Researcher: The target is an HU family DNA-binding protein from Sphingomonadales.

Target sequence: MNTAALVDTLAEKHGLSKTDARAILDTTFDAIVDSVNKGDDVQLSGVGKFALKETKERQGRNPSTGEPMTIAAQRKITFTPAKAVKDKLNG

Starting binder: GSEEEEEEEEEAIIEAILEEASEEMKKLMMDLVAAAAEKVIARKADKNDPEFRRKIKGFVKDLALELYKMFRKIMREELKKAAKAAKQ

Folding the sequences together gives this model.
Amino acid sequence: MNTAALVDTLAEKHGLSKTDARAILDTTFDAIVDSVNKGDDVQLSGVGKFALKETKERQGRNPSTGEPMTIAAQRKITFTPAKAVKDKLNG
Amino acid sequence: GSEEEEEEEEEAIIEAILEEASEEMKKLMMDLVAAAAEKVIARKADKNDPEFRRKIKGFVKDLALELYKMFRKIMREELKKAAKAAKQ
Repeated sequence: MNTAALVDTLAEKHGLSKTDARAILDTTFDAIVDSVNKGDDVQLSGVGKFALKETKERQGRNPSTGEPMTIAAQRKITFTPAKAVKDKLNG
Repeated sequence: GSEEEEEEEEEAIIEAILEEASEEMKKLMMDLVAAAAEKVIARKADKNDPEFRRKIKGFVKDLALELYKMFRKIMREELKKAAKAAKQ
């Protein structure tokens, strides 16, 4: 997903600073992550739910060696169809 | 039915599901982006300037639409996977 290019293009189109535009996008994804972390999914009634999983960069340890290591941040968007939707697809 | 006819029916069902959800998805994205925009601009000196707010409103609308398209694409991909799993 090339969201950096998208948000920069939209900032230029609307005459906003890239800093403000990027902050709005980041805050949007942070809001989605916060909902998932509290156990609230982003739901579409009767259709399914989206989850966005984000792990922030953090200090960890190699369990085999015990040596310190940095764990990189990651984002993944998933969608889980509701049972009723799966049933429609099954026929 | 043939395999080709079944695939066409599955695609029609998937498109109907996506269309049925489309207004709720658009509203969700608009609400999320608008709330995020208000948080970001809350501390800015020009937050009440009509010109600045017009720019923010336009940006929010366009970003929400692009996020809707992205999430719709992910949803379509997952529905296709669910349909294939049901056939095995």

Modeller: All structures and binding effects here are computed and would need experiments to confirm them.

Researcher: The first candidate is I17E+E66Y. Binder I17 touches target V85, and E66 touches target L6. What happens?

Modeller: Predicted binding is about the same, so the starting design remains the baseline. E17 forms a salt bridge with target K88 while binder E20 loses its own, possibly an even trade. Y66 keeps target L6 and hydrogen-bonds to T3.

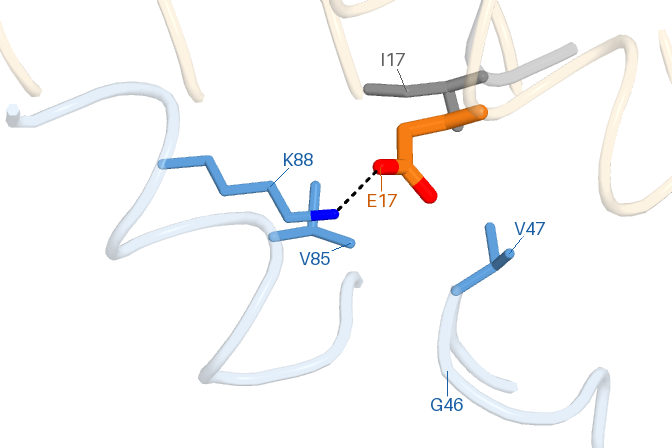
I17E, with the old side chain gray, the new one orange, and target V47, V85 and K88 blue. Only one of the repeated predictions is pictured each time, with dashes for its possible hydrogen bonds; some don't hold up in repeat predictions, and the text doesn't count them.

Researcher: What about F59Y+L79F? Binder F59 sits among target V7, L10, H14, L16, A21 and I24, while L79 meets target P81.

Modeller: The pair is predicted to be harmless, but is not kept. Y59 retains most contacts and hydrogen-bonds to target A21's backbone. The new phenylalanine adds target F79 and V85, without evident benefit.

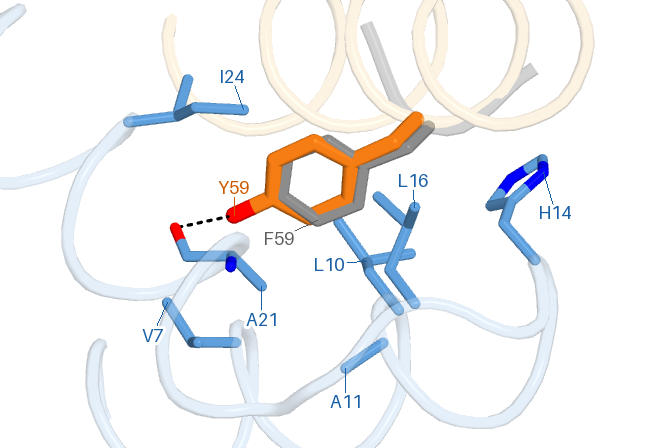
F59Y among target L10, H14, L16, A21 and I24.

Researcher: And E9R+I17T+L32F+E66Y? E9 has no steady partner; the others touch target V85, I32 and L6, respectively.

Modeller: This is predicted to strengthen binding and becomes the baseline. R9 hydrogen-bonds to the target backbone at K88 and L89. T17 adds target V47, F32 adds target A31 and S35, and Y66 reaches target T3. Broader coverage may explain the gain, though no substitution is isolated.

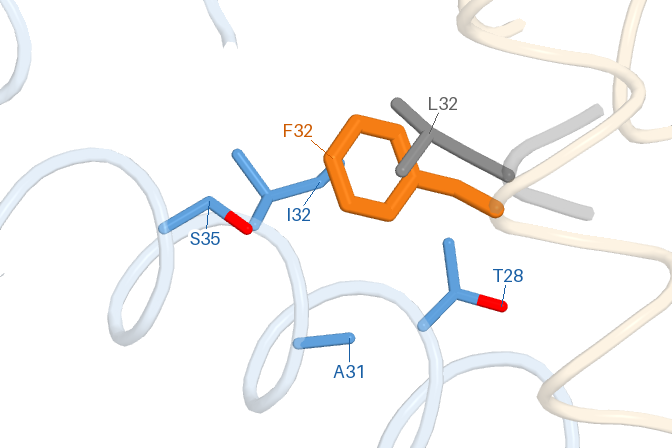
L32F beside target A31, I32 and S35.

Researcher: Next is I14L+V33K+F59H. I14 grazes target L89, V33 grazes target I24 and T28, and F59 fills the patch around target L16.

Modeller: It is predicted to weaken binding greatly and is dropped. No reliable bound arrangement emerges, perhaps because histidine and lysine are too polar for these greasy surfaces.

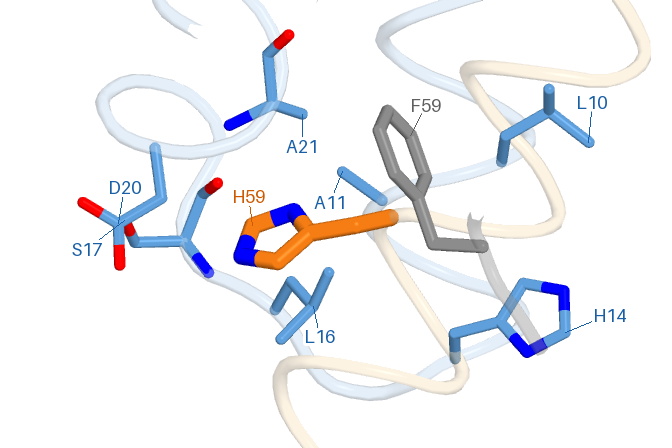
F59H overlaid on the earlier pose, near target L10, H14 and L16.

Researcher: How does E24I+F32Y+A36L fare? E24 contacts target L44, F32 spans target A31, I32 and S35, and A36 faces target T27 and T28.

Modeller: The modelled interaction gets weaker, so the baseline stands. Y32 hydrogen-bonds to target S35 and A31's backbone, but I24 loses steady contact and L36 exchanges target T27 for A31. Leucine may be too bulky against that helix.

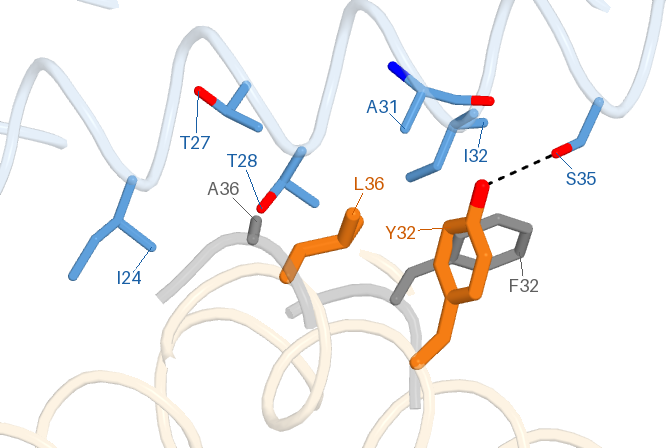
F32Y+A36L facing target T27, T28, A31, I32 and S35.

Researcher: Consider F32M+L63P+L67N+M75K. Besides F32's patch, this involves L63 against target L10 and L25, L67 against target F29, and M75 against target L44, F50 and F79.

Modeller: This is predicted to destabilize the complex severely and is discarded. The binder cannot be placed with confidence. Proline probably disrupts its second helix, while asparagine and lysine would be costly to bury.

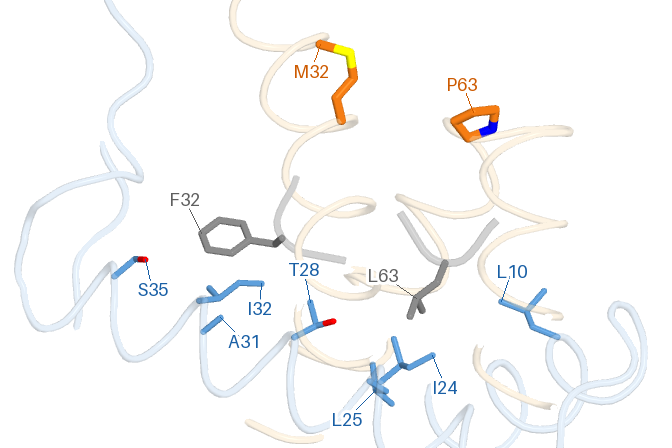
F32M+L63P overlaid on the earlier pose, near target L10, L25 and I32.

Researcher: What of F32L+L79R? F32 covers the patch around target I32, and L79 rests on target F79 and P81.

Modeller: It is expected to hurt and is not adopted. R79 hydrogen-bonds to target V47's backbone, but L32 retains only target I32. Lost ring packing or a charge beside nonpolar residues could be responsible.

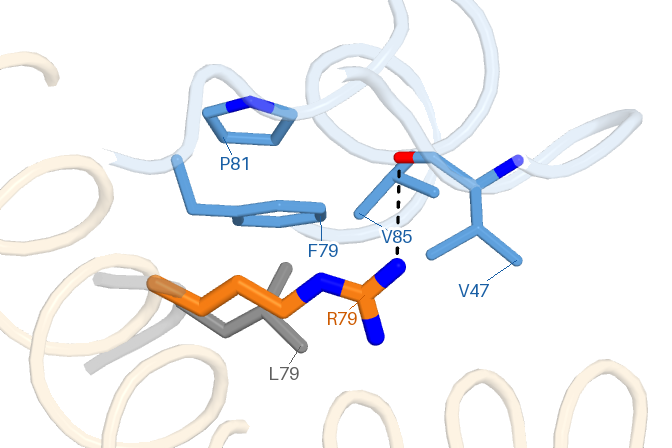
L79R near target V47, F79 and P81.

Researcher: And R9I+K55L+M75V? R9 bonds to target K88 and L89, K55 lies along target H14, G15 and L16, and M75 meets target L44, F50 and F79.

Modeller: Predicted binding hardly moves, and the baseline stays. I9 has no steady partner, L55 only brushes the target, and V75 keeps target F50 and F79. New hydrogen bonds between binder E24 and target S45 may offset the losses.

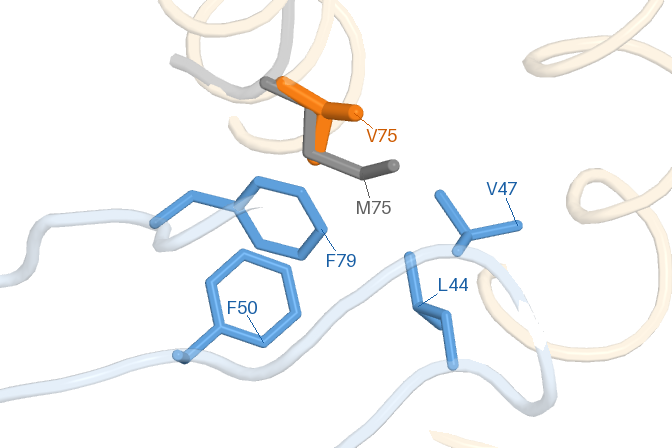
M75V beside target L44, F50 and F79.

Researcher: In E77R+E78D, E77 starts without a stable contact and E78 leans on target F79. What follows?

Modeller: The pair is predicted to stabilize the complex and joins the baseline. R77 and D78 hydrogen-bond to the backbone of target I77 and F79, respectively. This strand's available backbone groups seem to suit polar partners.

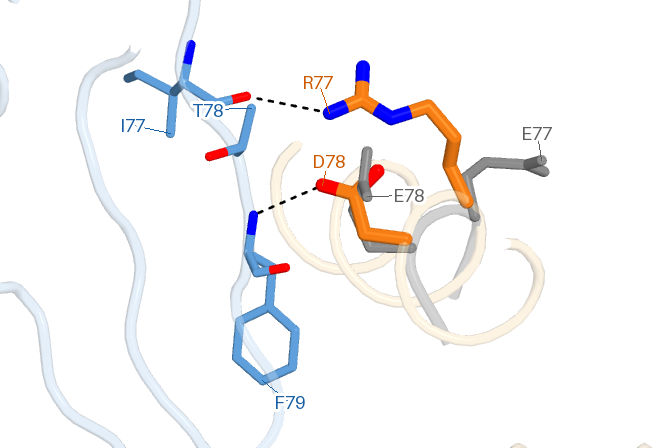
E77R+E78D along target I77, T78 and F79.

Researcher: What about E10D+V33A+L67A? E10 skims target L89, V33 skims target I24 and T28, and L67 contacts target F29.

Modeller: The modelled interaction gets stronger, and all three carry forward. Their own partners are unchanged, but binder L63 gains target I24, T28 and F29. Smaller side chains may let the helices settle closer.

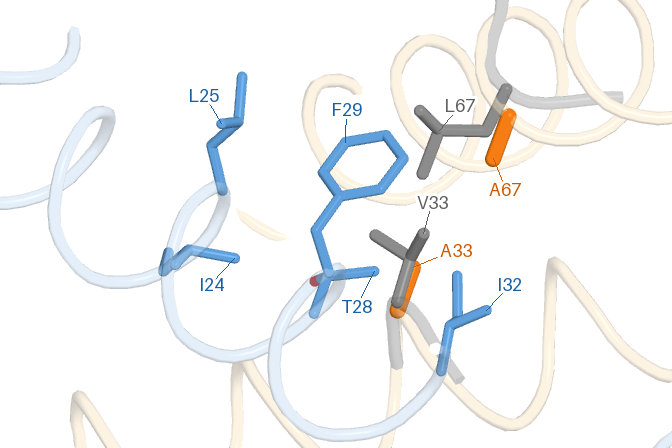
V33A+L67A near target I24, T28 and F29.

Researcher: Next is A21S+L28F+K39E+L63I. Binder A21 touches target V47, L28 brushes target D41 and L44, and K39 brushes target T27. L63 contacts target I24, L25, T28 and F29.

Modeller: The predicted effect is neutral, so none is kept. S21 and F28 add packing around target L44, while I63 gains target L10 but loses I24 and F29. These changes may cancel.

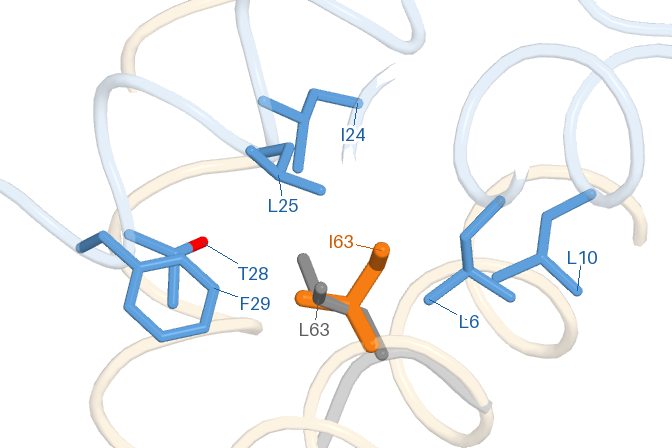
L63I among target L10, I24, L25, T28 and F29.

Researcher: And F32W+A67L+F71M+I74F? F32 touches target A31, I32, S35 and V42, and A67 meets target F29. F71 and I74 share target F50 and I77.

Modeller: This candidate is predicted to be harmful and is set aside. W32 hydrogen-bonds to target S35, but M71 keeps only target F50, and F74 disengages. Binder L63 loses target I24 and F29, suggesting that L67 holds the helices apart.

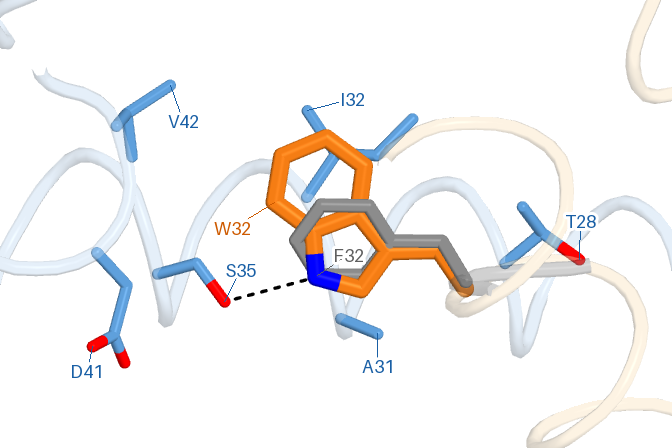
F32W beside target I32, S35 and V42.

Researcher: How about K44R+K55R? K44 packs against target D20 and forms a salt bridge with it; K55 lines target H14, G15 and L16.

Modeller: It is expected neither to help nor to hurt, leaving the baseline in place. R44 keeps the bridge, and R55 adds a hydrogen bond to target G15's backbone. Either positive side chain seems adequate.

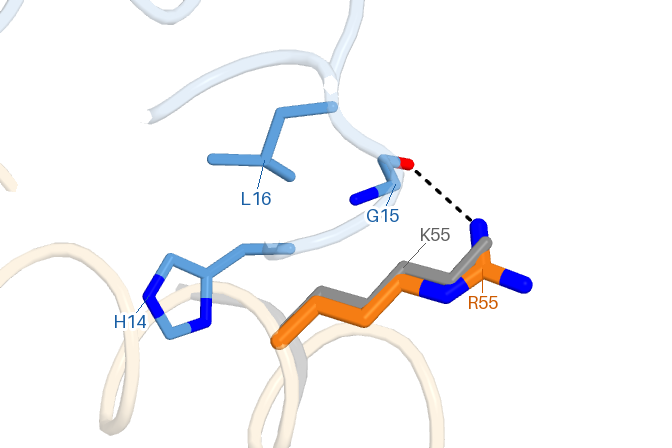
K55R alongside target H14, G15 and L16.

Researcher: E20Q+K44R+K55R also changes E20, which touches target V47. Does that matter?

Modeller: Modelled binding again matches the baseline, which stays. The arginines behave as before and Q20 keeps target V47, so that contact apparently needs no charge.

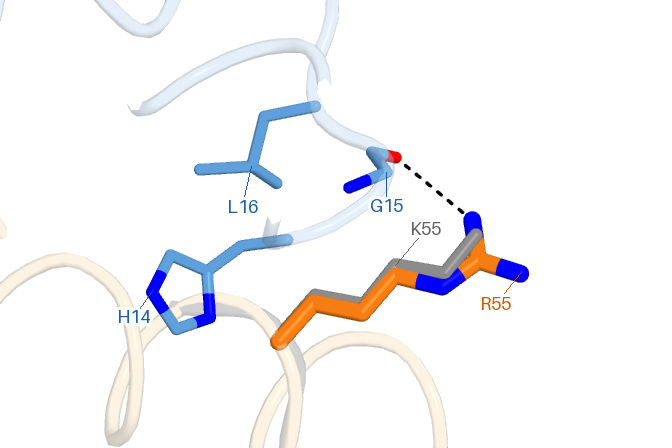
K55R near target H14, G15 and L16.

Researcher: Then A36I+K55Q+D62N? A36 faces target T27 and T28, and K55 lines the same stretch. D62 touches target L10, forms a salt bridge with K13 and hydrogen-bonds to H14.

Modeller: Binding is predicted to weaken sharply, so this is dropped. Without a dependable bound structure the cause is uncertain, but crowding at binder position 36 and losing the salt bridge are both plausible.

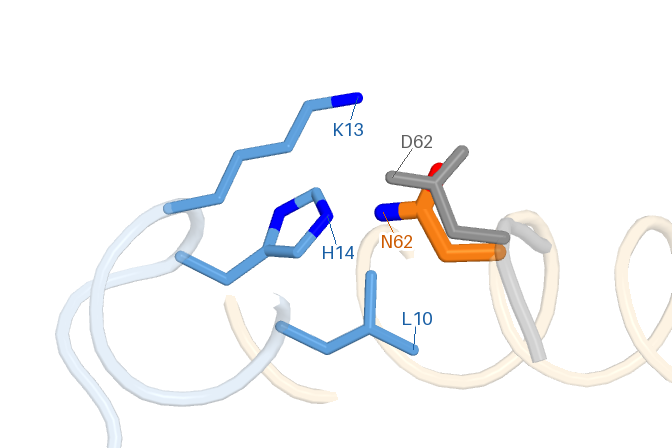
D62N overlaid on the earlier pose, near target L10, K13 and H14.

Researcher: What of E20Q+K44R+F52Y+Y66F? The old residues touch target V47, D20, L16 and L6, respectively, and Y66 hydrogen-bonds to target M1's backbone.

Modeller: These are predicted to be harmless but are not retained. Y52 gains a hydrogen bond to target D20, while F66 trades its bond for packing on target F29. The hydroxyl at binder position 66 looks dispensable.

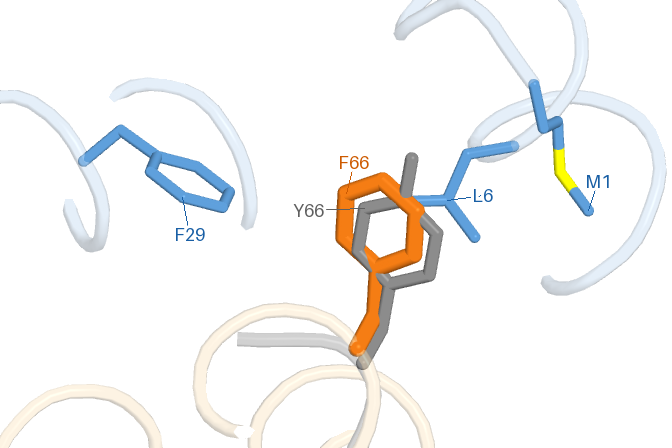
Y66F among target M1, L6 and F29.

Researcher: And E20Q+F52Y alone, where the old residues meet target V47 and L16?

Modeller: Predicted binding is essentially unchanged, and the baseline holds. Both contacts persist and Y52 again bonds to target D20, perhaps merely replacing a bond to water.

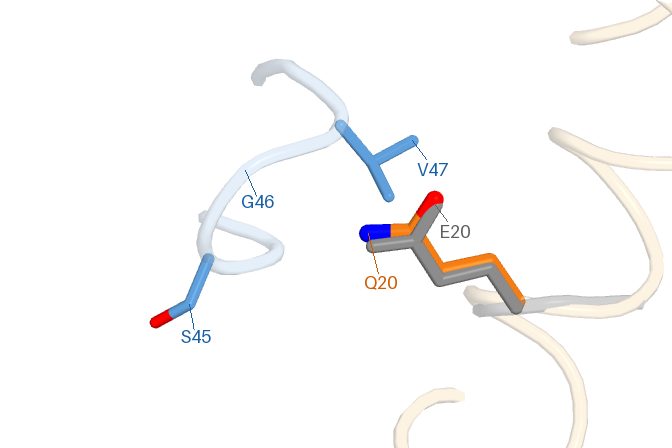
E20Q beside target S45, G46 and V47.

Researcher: Which design is best overall?

Modeller: The one carrying E9R+E10D+I17T+L32F+V33A+E66Y+L67A+E77R+E78D. It is predicted to bind far more strongly than the start, with a confidently modelled interface.

Final binder: GSEEEEEERDEAIIEATLEEASEEMKKLMMDFAAAAAEKVIARKADKNDPEFRRKIKGFVKDLALYAYKMFRKIMRRDLKKAAKAAKQ

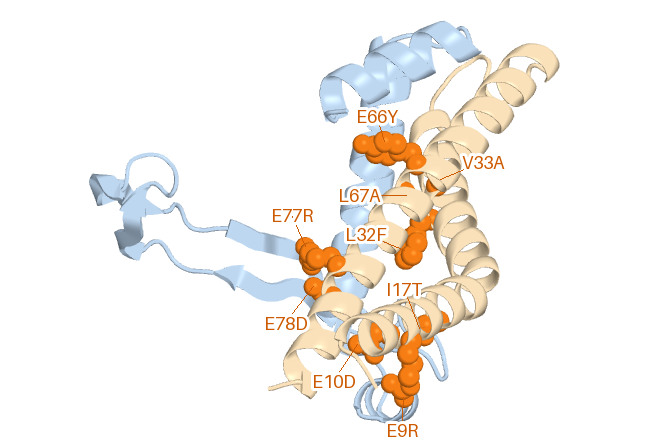
The final complex, with the target pale blue, the binder pale orange and substituted side chains as orange spheres.

Researcher: What does this target want from a binder?

Modeller: The predictions favor a broad hydrophobic face. That means phenylalanine at binder position 32 against target I32, phenylalanine or tyrosine at 59 near target L16, and leucine or isoleucine at 63 against target L25. Binder F71, I74 and M75 cover the strands around target F50, while alanines at binder positions 33, 36 and 67 appear to allow close approach.

Around that face, they favor polar partners: binder D62 for target K13 and H14, a positive residue at 44 for target D20, and binder R77 and D78 for the strand backbone.

They disfavor candidates with proline in the second helix, polar residues in the hydrophobic patches, or extra bulk at binder positions 32, 36 and 74, although these substitutions all come in combinations, so individual blame is inferred. An added hydrogen bond often brings no predicted gain.